Mutating a nanobody against phosphoribosylpyrophosphate synthetase

The target is phosphoribosylpyrophosphate synthetase from Owenweeksia hongkongensis, possibly just one domain of it, and the binder is a nanobody. Every structure and binding change described here is a computational prediction, not an experimental observation.

Target sequence: MKLDPPRHDPYSTLEQTKRLLEEKGYTNCFQLSSDGDHIEDKNGHQFGINDVALNGTYRFVNKDNEAEYEVLYALSTNTGVDGFLQDGFGKNSSESINNFLQRVENQEQPR

Starting nanobody: EVQLVESGGGVVQPGGSLRLSCVASRILIRRRLMAWYRQTPGNQRDWLATINRGGSANYADSVKGRFTVSRDNAKNTVYLQMNSLRPEDTALYYCRDFNSNYWGQGTLVTVSS

Backbone model:
Amino acid sequence: MKLDPPRHDPYSTLEQTKRLLEEKGYTNCFQLSSDGDHIEDKNGHQFGINDVALNGTYRFVNKDNEAEYEVLYALSTNTGVDGFLQDGFGKNSSESINNFLQRVENQEQPR
Amino acid sequence: EVQLVESGGGVVQPGGSLRLSCVASRILIRRRLMAWYRQTPGNQRDWLATINRGGSANYADSVKGRFTVSRDNAKNTVYLQMNSLRPEDTALYYCRDFNSNYWGQGTLVTVSS
């Protein structure tokens, strides 16, 4: 049996998708650290590239302005904790989050 | 397709030891987040231990000091060494690859009183 995050439904809202993620065990809210090299849980525990896997990406676009969007990232950490990272601004605000996650994905590719 | 095969389960007395193996095929486990979970009937799977991309391990409090996770890249295998086994450790044990979100079929461990 697989523990997969939910598939992206383009008609679901951000809040509906958060609830679906929580039902699948993605109950922790992460934030990117100020140095851009870690995610942090609510207690300040930090997880670097070696400790994180990216399990899903969910994009929510503003109908009136497609340059504005919110993104949820479903993540797993080395402590067996599944959660999400939210990017709630346009592409300018997402640059450091995208950089971190691109480095995570580069580690996931076989060589 | 990715396959993870757990083995090494069996029946053991309390206080005994077992070593579980998880052999991967079609992927290399080098630098992957790999974990062990267990499940009893009617319950969700419980996380036990993870070996991170750099080879460091983390453990759930319930098994810390008794269980050890390790990786042998040459054999493409993850191990779970279980010592000081208790009846509450009786469960189906699963290996998980976080990167592909694949699970094995599980191996049954029974700790008889």
């Amino acid at each position: 049996m697989k523990l997969d995050p939910p598939r992206h439904d383009p008609y679901s809202t951000l809040e509906q998708t958060k609830r679906l993620l929580e039902e699948k065990g993605y109950t922790n809210c992460f934030q990117l650290s100020s140095d851009g090299d870690h995610i942090e849980d609510k207690n300040g525990h930090q997880f670097g590239i070696n400790d994180v896997a990216l399990n899903g990406t969910y994009r929510f676009v503003n109908k009136d302005n497609e340059a504005e969007y919110e993104v949820l990232y479903a993540l797993s950490t080395n402590t067996g904790v599944d959660g999400f990272l939210q990017d709630g601004f346009g592409k300018n605000s997402s640059e450091s989050i995208n950089n971190f996650l691109q480095r995570v994905e580069n580690q996931e590719q076989p060589r | 397709e990715v396959q993870l095969v757990e083995s090494g389960g069996g029946v053991v007395q309390p206080g005994g030891s077992l070593r579980l193996s998880c052999v991967a095929s079609r992927i290399l486990i080098r630098r992957r987040l790999m974990a062990w979970y267990r499940q009893t009937p009617g319950n969700q799977r419980d996380w036990l231990a993870t070996i991170n991309r750099g080879g460091s391990a983390n453990y759930a409090d319930s098994v810390k000091g008794r269980f050890t996770v390790s990786r042998d890249n040459a054999k493409n295998t993850v191990y779970l060494q279980m010592n000081s086994l208790r009846p509450e450790d009786t469960a189906l044990y699963y290996c998980r690859d976080f990167n592909s979100n694949y699970w094995g079929q599980g191996t049954l461990v029974t700790v008889s009183s």

Residues are numbered sequentially along each chain, without an antibody numbering scheme. In the starting model, the binder's CDR1 sets Leu33 against target Asp51, Val52 and Asn78. In CDR2, Thr50, Asn52 and Asn58 hydrogen-bond to the target loops bearing Asp51 and Asn78, while Arg53 reaches from the first of these loops to a helix. CDR3 lays Phe98 against target Ser76 and pairs Arg96 with target Asp82. Framework Trp47 covers target Thr79 and Gly80.

Each round mutates the template, meaning the best design so far, and is judged against it.

Round 1. When L28G and N52L enter the template, predicted binding is greatly weakened. Binder Leu28 in CDR1 only grazes target Arg111, whereas binder Asn52 hydrogen-bonds to target Asp51. The variant cannot be placed reliably. Leucine cannot make that bond and glycine may loosen CDR1, so either could be responsible.

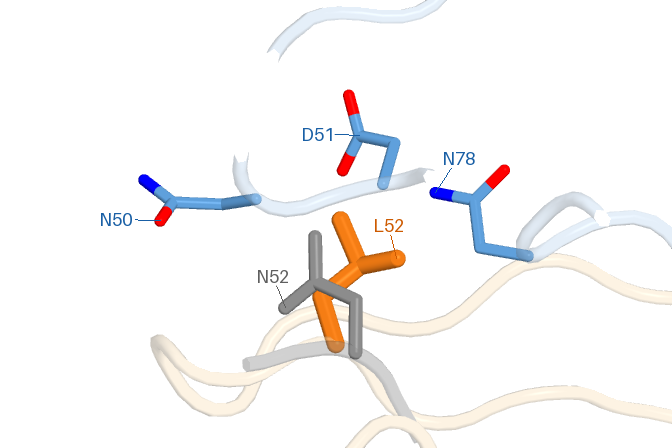
N52L near target Asn50, Asp51 and Asn78, with the old side chain gray, the new one orange and target residues blue. In every panel, a dashed line is a polar contact in that particular model; some don't hold up in repeat predictions, and the text doesn't count them.

Round 2. L33F yields a binder that is likely far looser than the template. Binder Leu33 nestles against target Asp51, Val52 and Asn78, but with phenylalanine the model finds no convincing arrangement. A broad, rigid ring is probably too bulky here.

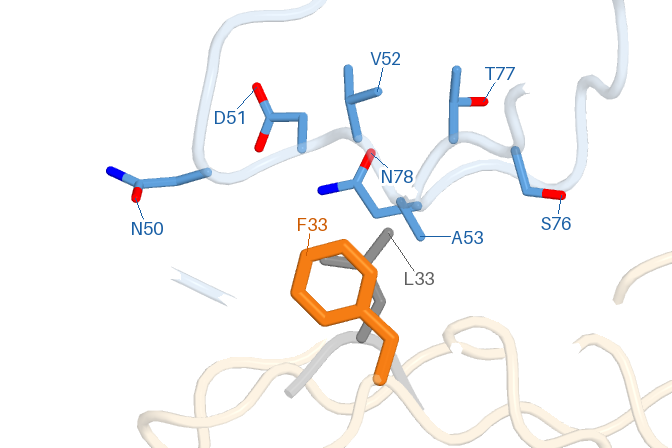
L33F near target Asp51, Val52 and Asn78.

Round 3. For the L33K variant, the interface is predicted to bind much worse. Again, no dependable pose replaces the leucine's contacts. Although target Asp51 offers an opposite charge, the site includes nonpolar Val52, and burying a lysine there may cost more than any pairing returns.

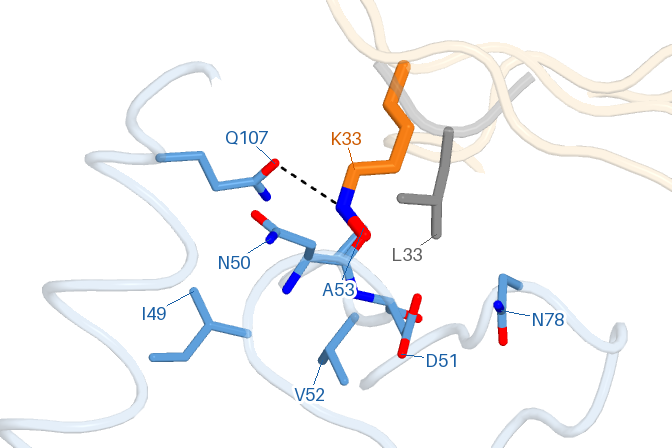
L33K near target Asp51, Val52, Ala53 and Asn78.

Round 4. Carrying F98E, the binder is severely impaired in predicted binding. Phe98 in CDR3 rests against target Ser76, while the glutamate variant has no trustworthy placement. A negative charge plausibly sits poorly on a face that already bears Asp51, Asp82 and Glu108.

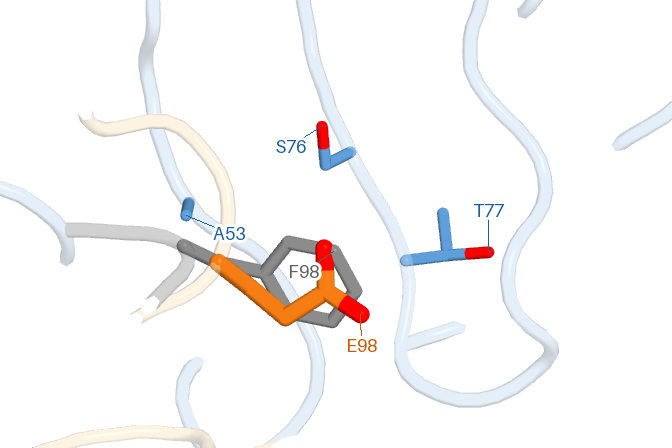
F98E, laid onto the earlier design's pose, near target Ala53, Ser76 and Thr77.

Round 5. Introducing R53L sharply weakens modelled binding. Binder Arg53 hydrogen-bonds to the backbone of target Ile49 and Val52, lies along Asn50 and Gln107, and forms a salt bridge with Glu108. Leucine has neither the reach, the hydrogen-bond donors nor the charge, which likely explains why the variant cannot be docked with confidence.

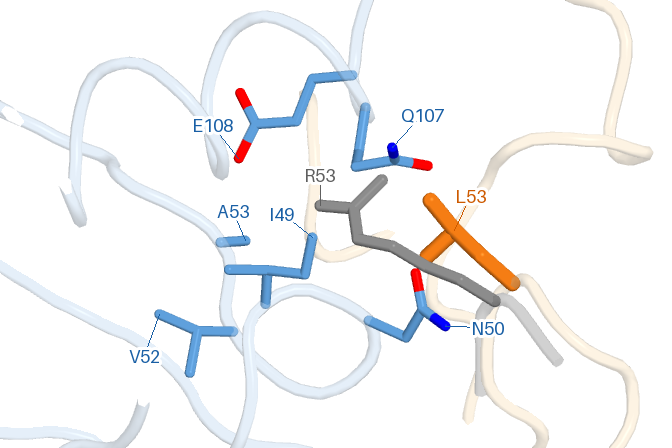
R53L near target Ile49, Val52, Gln107 and Glu108.

Round 6. With N52Y and R96T, the binder is likely much looser. In the template, binder Asn52 hydrogen-bonds to target Asp51 and binder Arg96 forms a salt bridge with target Asp82. Tyrosine may crowd the first site and threonine cannot supply the second charge, but without a credible pose their effects are inseparable.

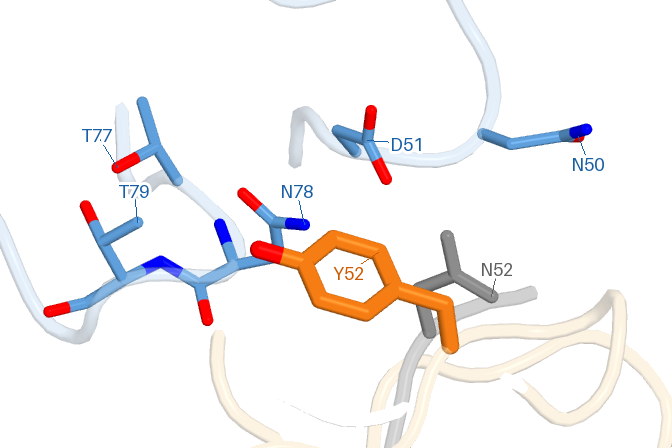
N52Y, laid onto the earlier design's pose, near target Asn50, Asp51 and Asn78.

Round 7. The R32G and R53S variant is computed to bind far worse. Binder Arg32 in CDR1 merely brushes target Glu108, while Arg53 ties the Ile49 loop to the helix. No reliable complex emerges. Short serine is the likelier cause, given round 5, though the glycine may contribute.

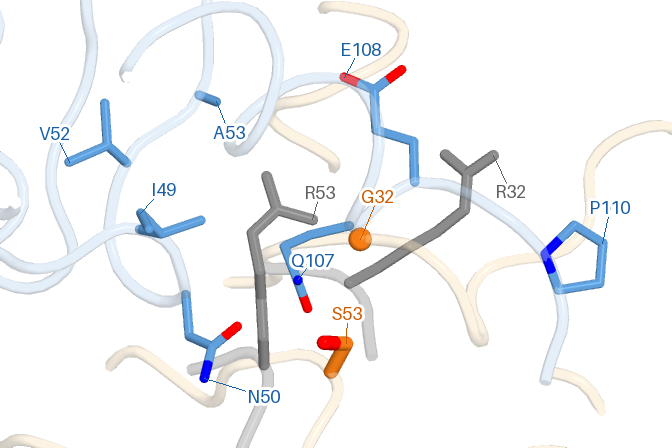
R53S and R32G, with target Ile49, Val52, Gln107 and Glu108.

Round 8. Carrying R32H and L33M, the binder improves in predicted binding and becomes the template. Binder His32 makes no lasting contact. Met33 keeps the leucine's partners, target Asp51, Val52 and Asn78, and adds Ala53. Slender, flexible and uncharged, methionine may fit where phenylalanine and lysine do not, although neither mutation is tested alone. Nearby, binder Asn52 shifts its hydrogen bond from target Asp51 to Asn78.

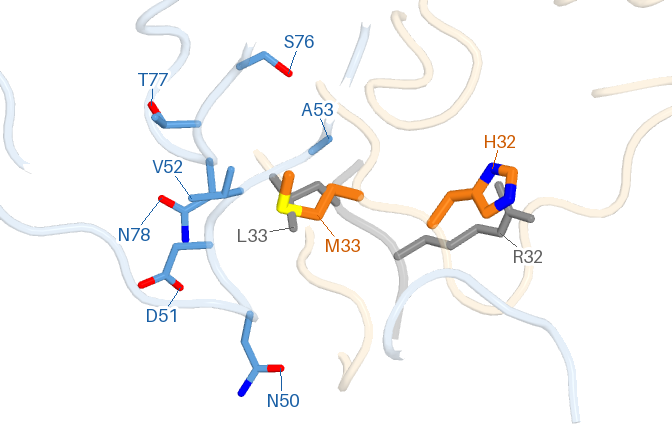
L33M and R32H, with target Asp51, Val52, Ala53 and Asn78.

Round 9. When M33L and S100R are introduced, predicted binding weakens. The restored leucine touches target Asp51 and Val52 but loses Ala53 and Asn78. In CDR3, Ser100 only skims target Asp4, and arginine finds no steady partner. This supports a role for methionine without isolating it, and the template keeps Met33.

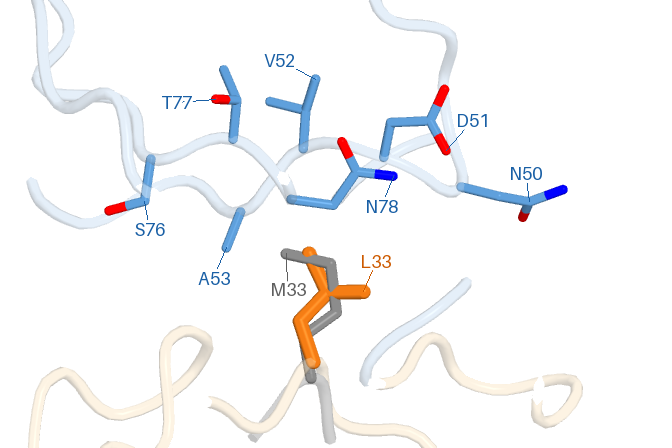
M33L near target Asp51, Val52, Ala53 and Asn78.

Round 10. N58Y gives a binder likely on par with the template. Binder Asn58 now makes only glancing contact with target Asn78. Tyrosine leans against that residue, but binder Asn52 loses its hydrogen bond to it. The gain and loss may cancel, and the mutation is not kept.

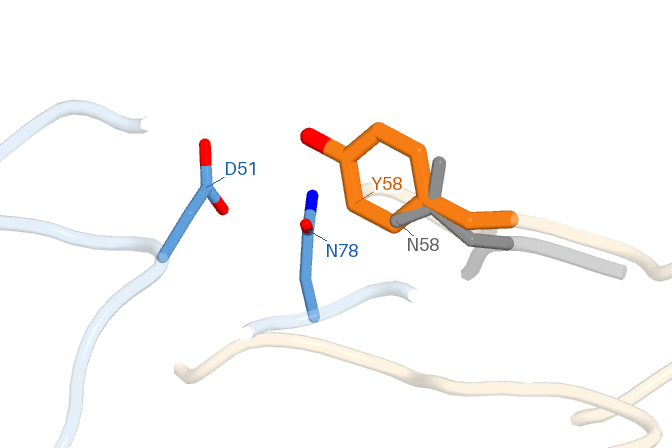
N58Y near target Asp51 and Asn78.

Round 11. For the T50K and R53S variant, predicted binding is far worse. Binder Thr50 sits against target Asn78 and hydrogen-bonds to its backbone, while Arg53 engages target backbone, Gln107 and Glu108. The model cannot settle on a pose. Lysine may be too long for threonine's place, but losing Arg53 could suffice.

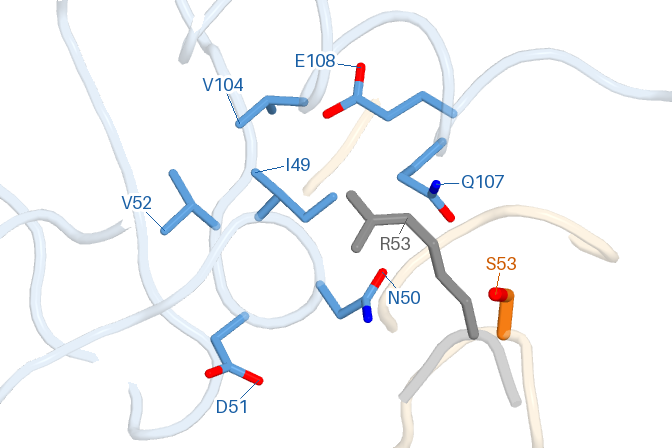
R53S, laid onto the earlier design's pose, near target Asn50, Val52, Gln107 and Glu108.

Round 12. Carrying T50G, the binder is impaired in modelled binding. Glycine gives up threonine's hydrogen bond to the target Asn78 backbone and scarcely reaches that residue. Binder Trp47 picks up a bond to the same backbone, apparently without making up the loss. Thr50 stays.

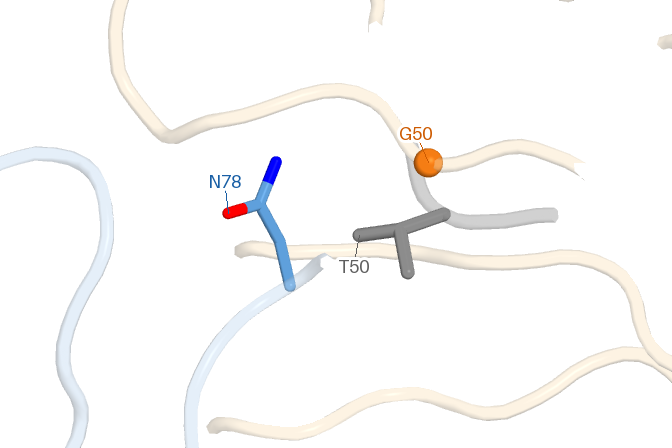
T50G beside target Asn78.

Round 13. Introducing R31E and N99K leaves predicted binding essentially unchanged. Binder Arg31 lies near the like-charged target Arg111, and glutamate removes that proximity without gaining a steady contact. Binder Lys99 rests against target Glu108 as Asn99 does, with no salt bridge. Complementary charges seem to add little unless they actually pair, and neither mutation is kept.

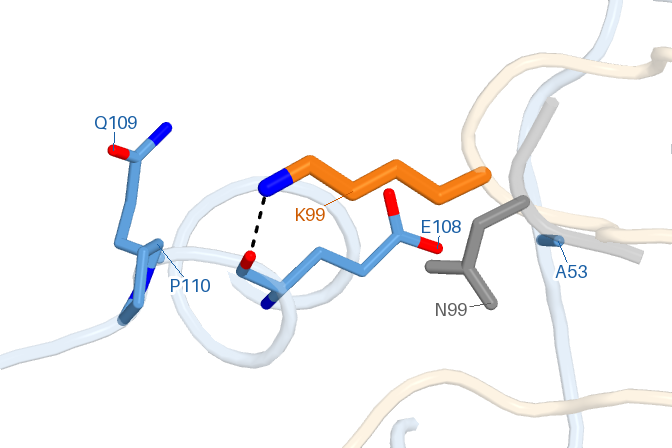
N99K near target Ala53, Glu108 and Pro110.

Round 14. F98Y produces a binder that is likely looser than the template. Tyrosine keeps the contact with target Ser76 and adds Ala53, but the backbone hydrogen bond from binder residue 98 to target Asn55 disappears. Binder Asn101 also loses contact with Asn55, suggesting that the larger side chain displaces CDR3.

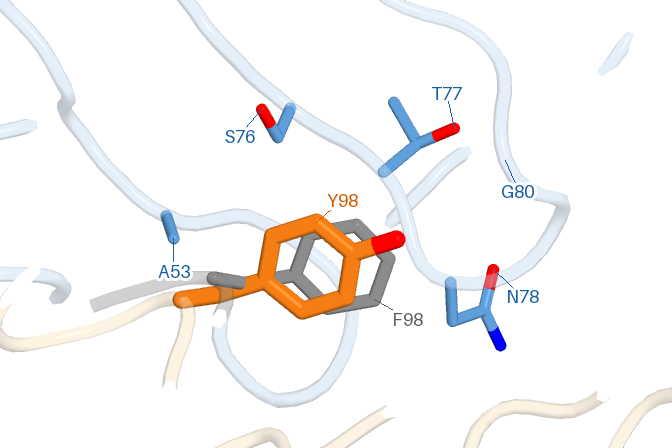
F98Y near target Ala53, Ser76 and Thr77.

Round 15. For the F98N variant, the interface is predicted to bind better, making it the new template. Binder Asn98 preserves the backbone hydrogen bond to target Asn55 and trades the ring's contact with Ser76 for a hydrogen bond to the Thr77 backbone. A compact, neutral amide seems to suit these polar strands better than a ring or a negative charge.

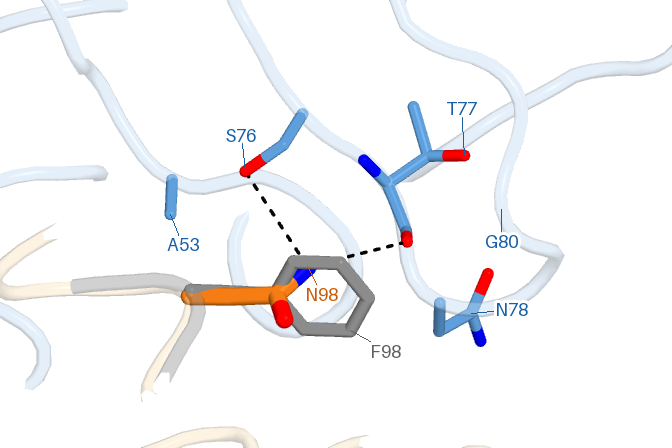
F98N near target Ala53, Ser76 and Thr77.

Round 16. Carrying R53K and G54V, the binder improves in predicted binding, and both are kept. In the current template, binder Arg53 contacts target Gln107 and hydrogen-bonds to its backbone. Lysine instead bonds to the backbone of target Ile49, Val52 and Val104, lies along Asn50 and Gln107, and pairs its own backbone with Asn50. Binder Val54 rests against target Asn50, where glycine makes no steady contact. Lysine's ammonium group probably suits the surrounding carbonyls, but the credit cannot be divided.

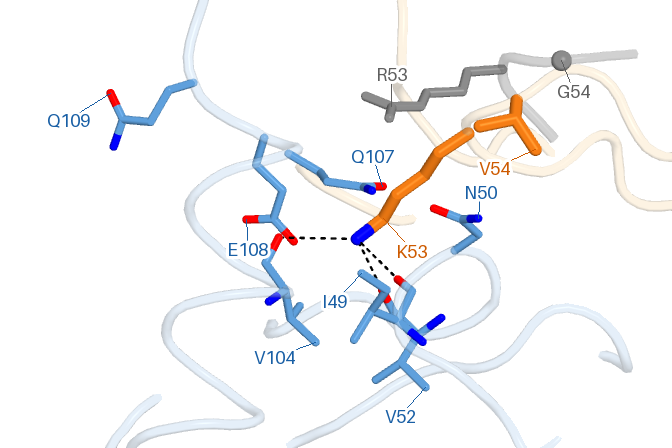
R53K and G54V, with target Ile49, Asn50, Val52, Val104 and Gln107.

The best design is the one from round 16, carrying R32H, L33M, R53K, G54V and F98N. Its interface is modelled with confidence, and it is predicted to bind far better than the starting nanobody.

Final nanobody: EVQLVESGGGVVQPGGSLRLSCVASRILIRRHMMAWYRQTPGNQRDWLATINKVGSANYADSVKGRFTVSRDNAKNTVYLQMNSLRPEDTALYYCRDNNSNYWGQGTLVTVSS

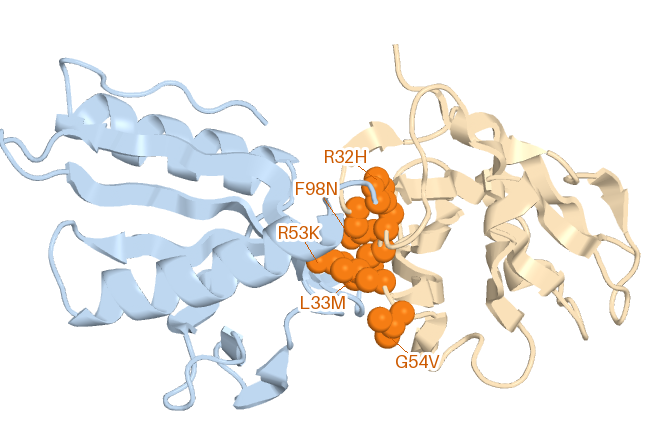
The whole final complex, with the target pale blue, the binder pale orange and side chains that differ from the start as orange spheres.

On this target, the predictions favor a long, positively charged side chain at binder position 53, reaching the backbone between the Ile49 loop and the helix. They favor flexible, nonpolar methionine at 33, against target Asp51, Val52, Thr77 and Asn78. At 98 they favor a small, neutral polar residue, and in the final model asparagine hydrogen-bonds to target Ser76 and, through its backbone, to Asn55.

Around these, the favored design keeps binder Thr50 bonded to target Asn78, Asn52 to Asp51, and Arg96 paired with Asp82, though the last two are never tested alone. Binder Val54 covers target Asn50, and Trp47 covers Thr79 and Gly80. Binder positions 31, 58 and 99 appear more tolerant. The predictions argue against phenylalanine or lysine at 33, glycine at 50, leucine or probably serine at 53, and glutamate or tyrosine at 98.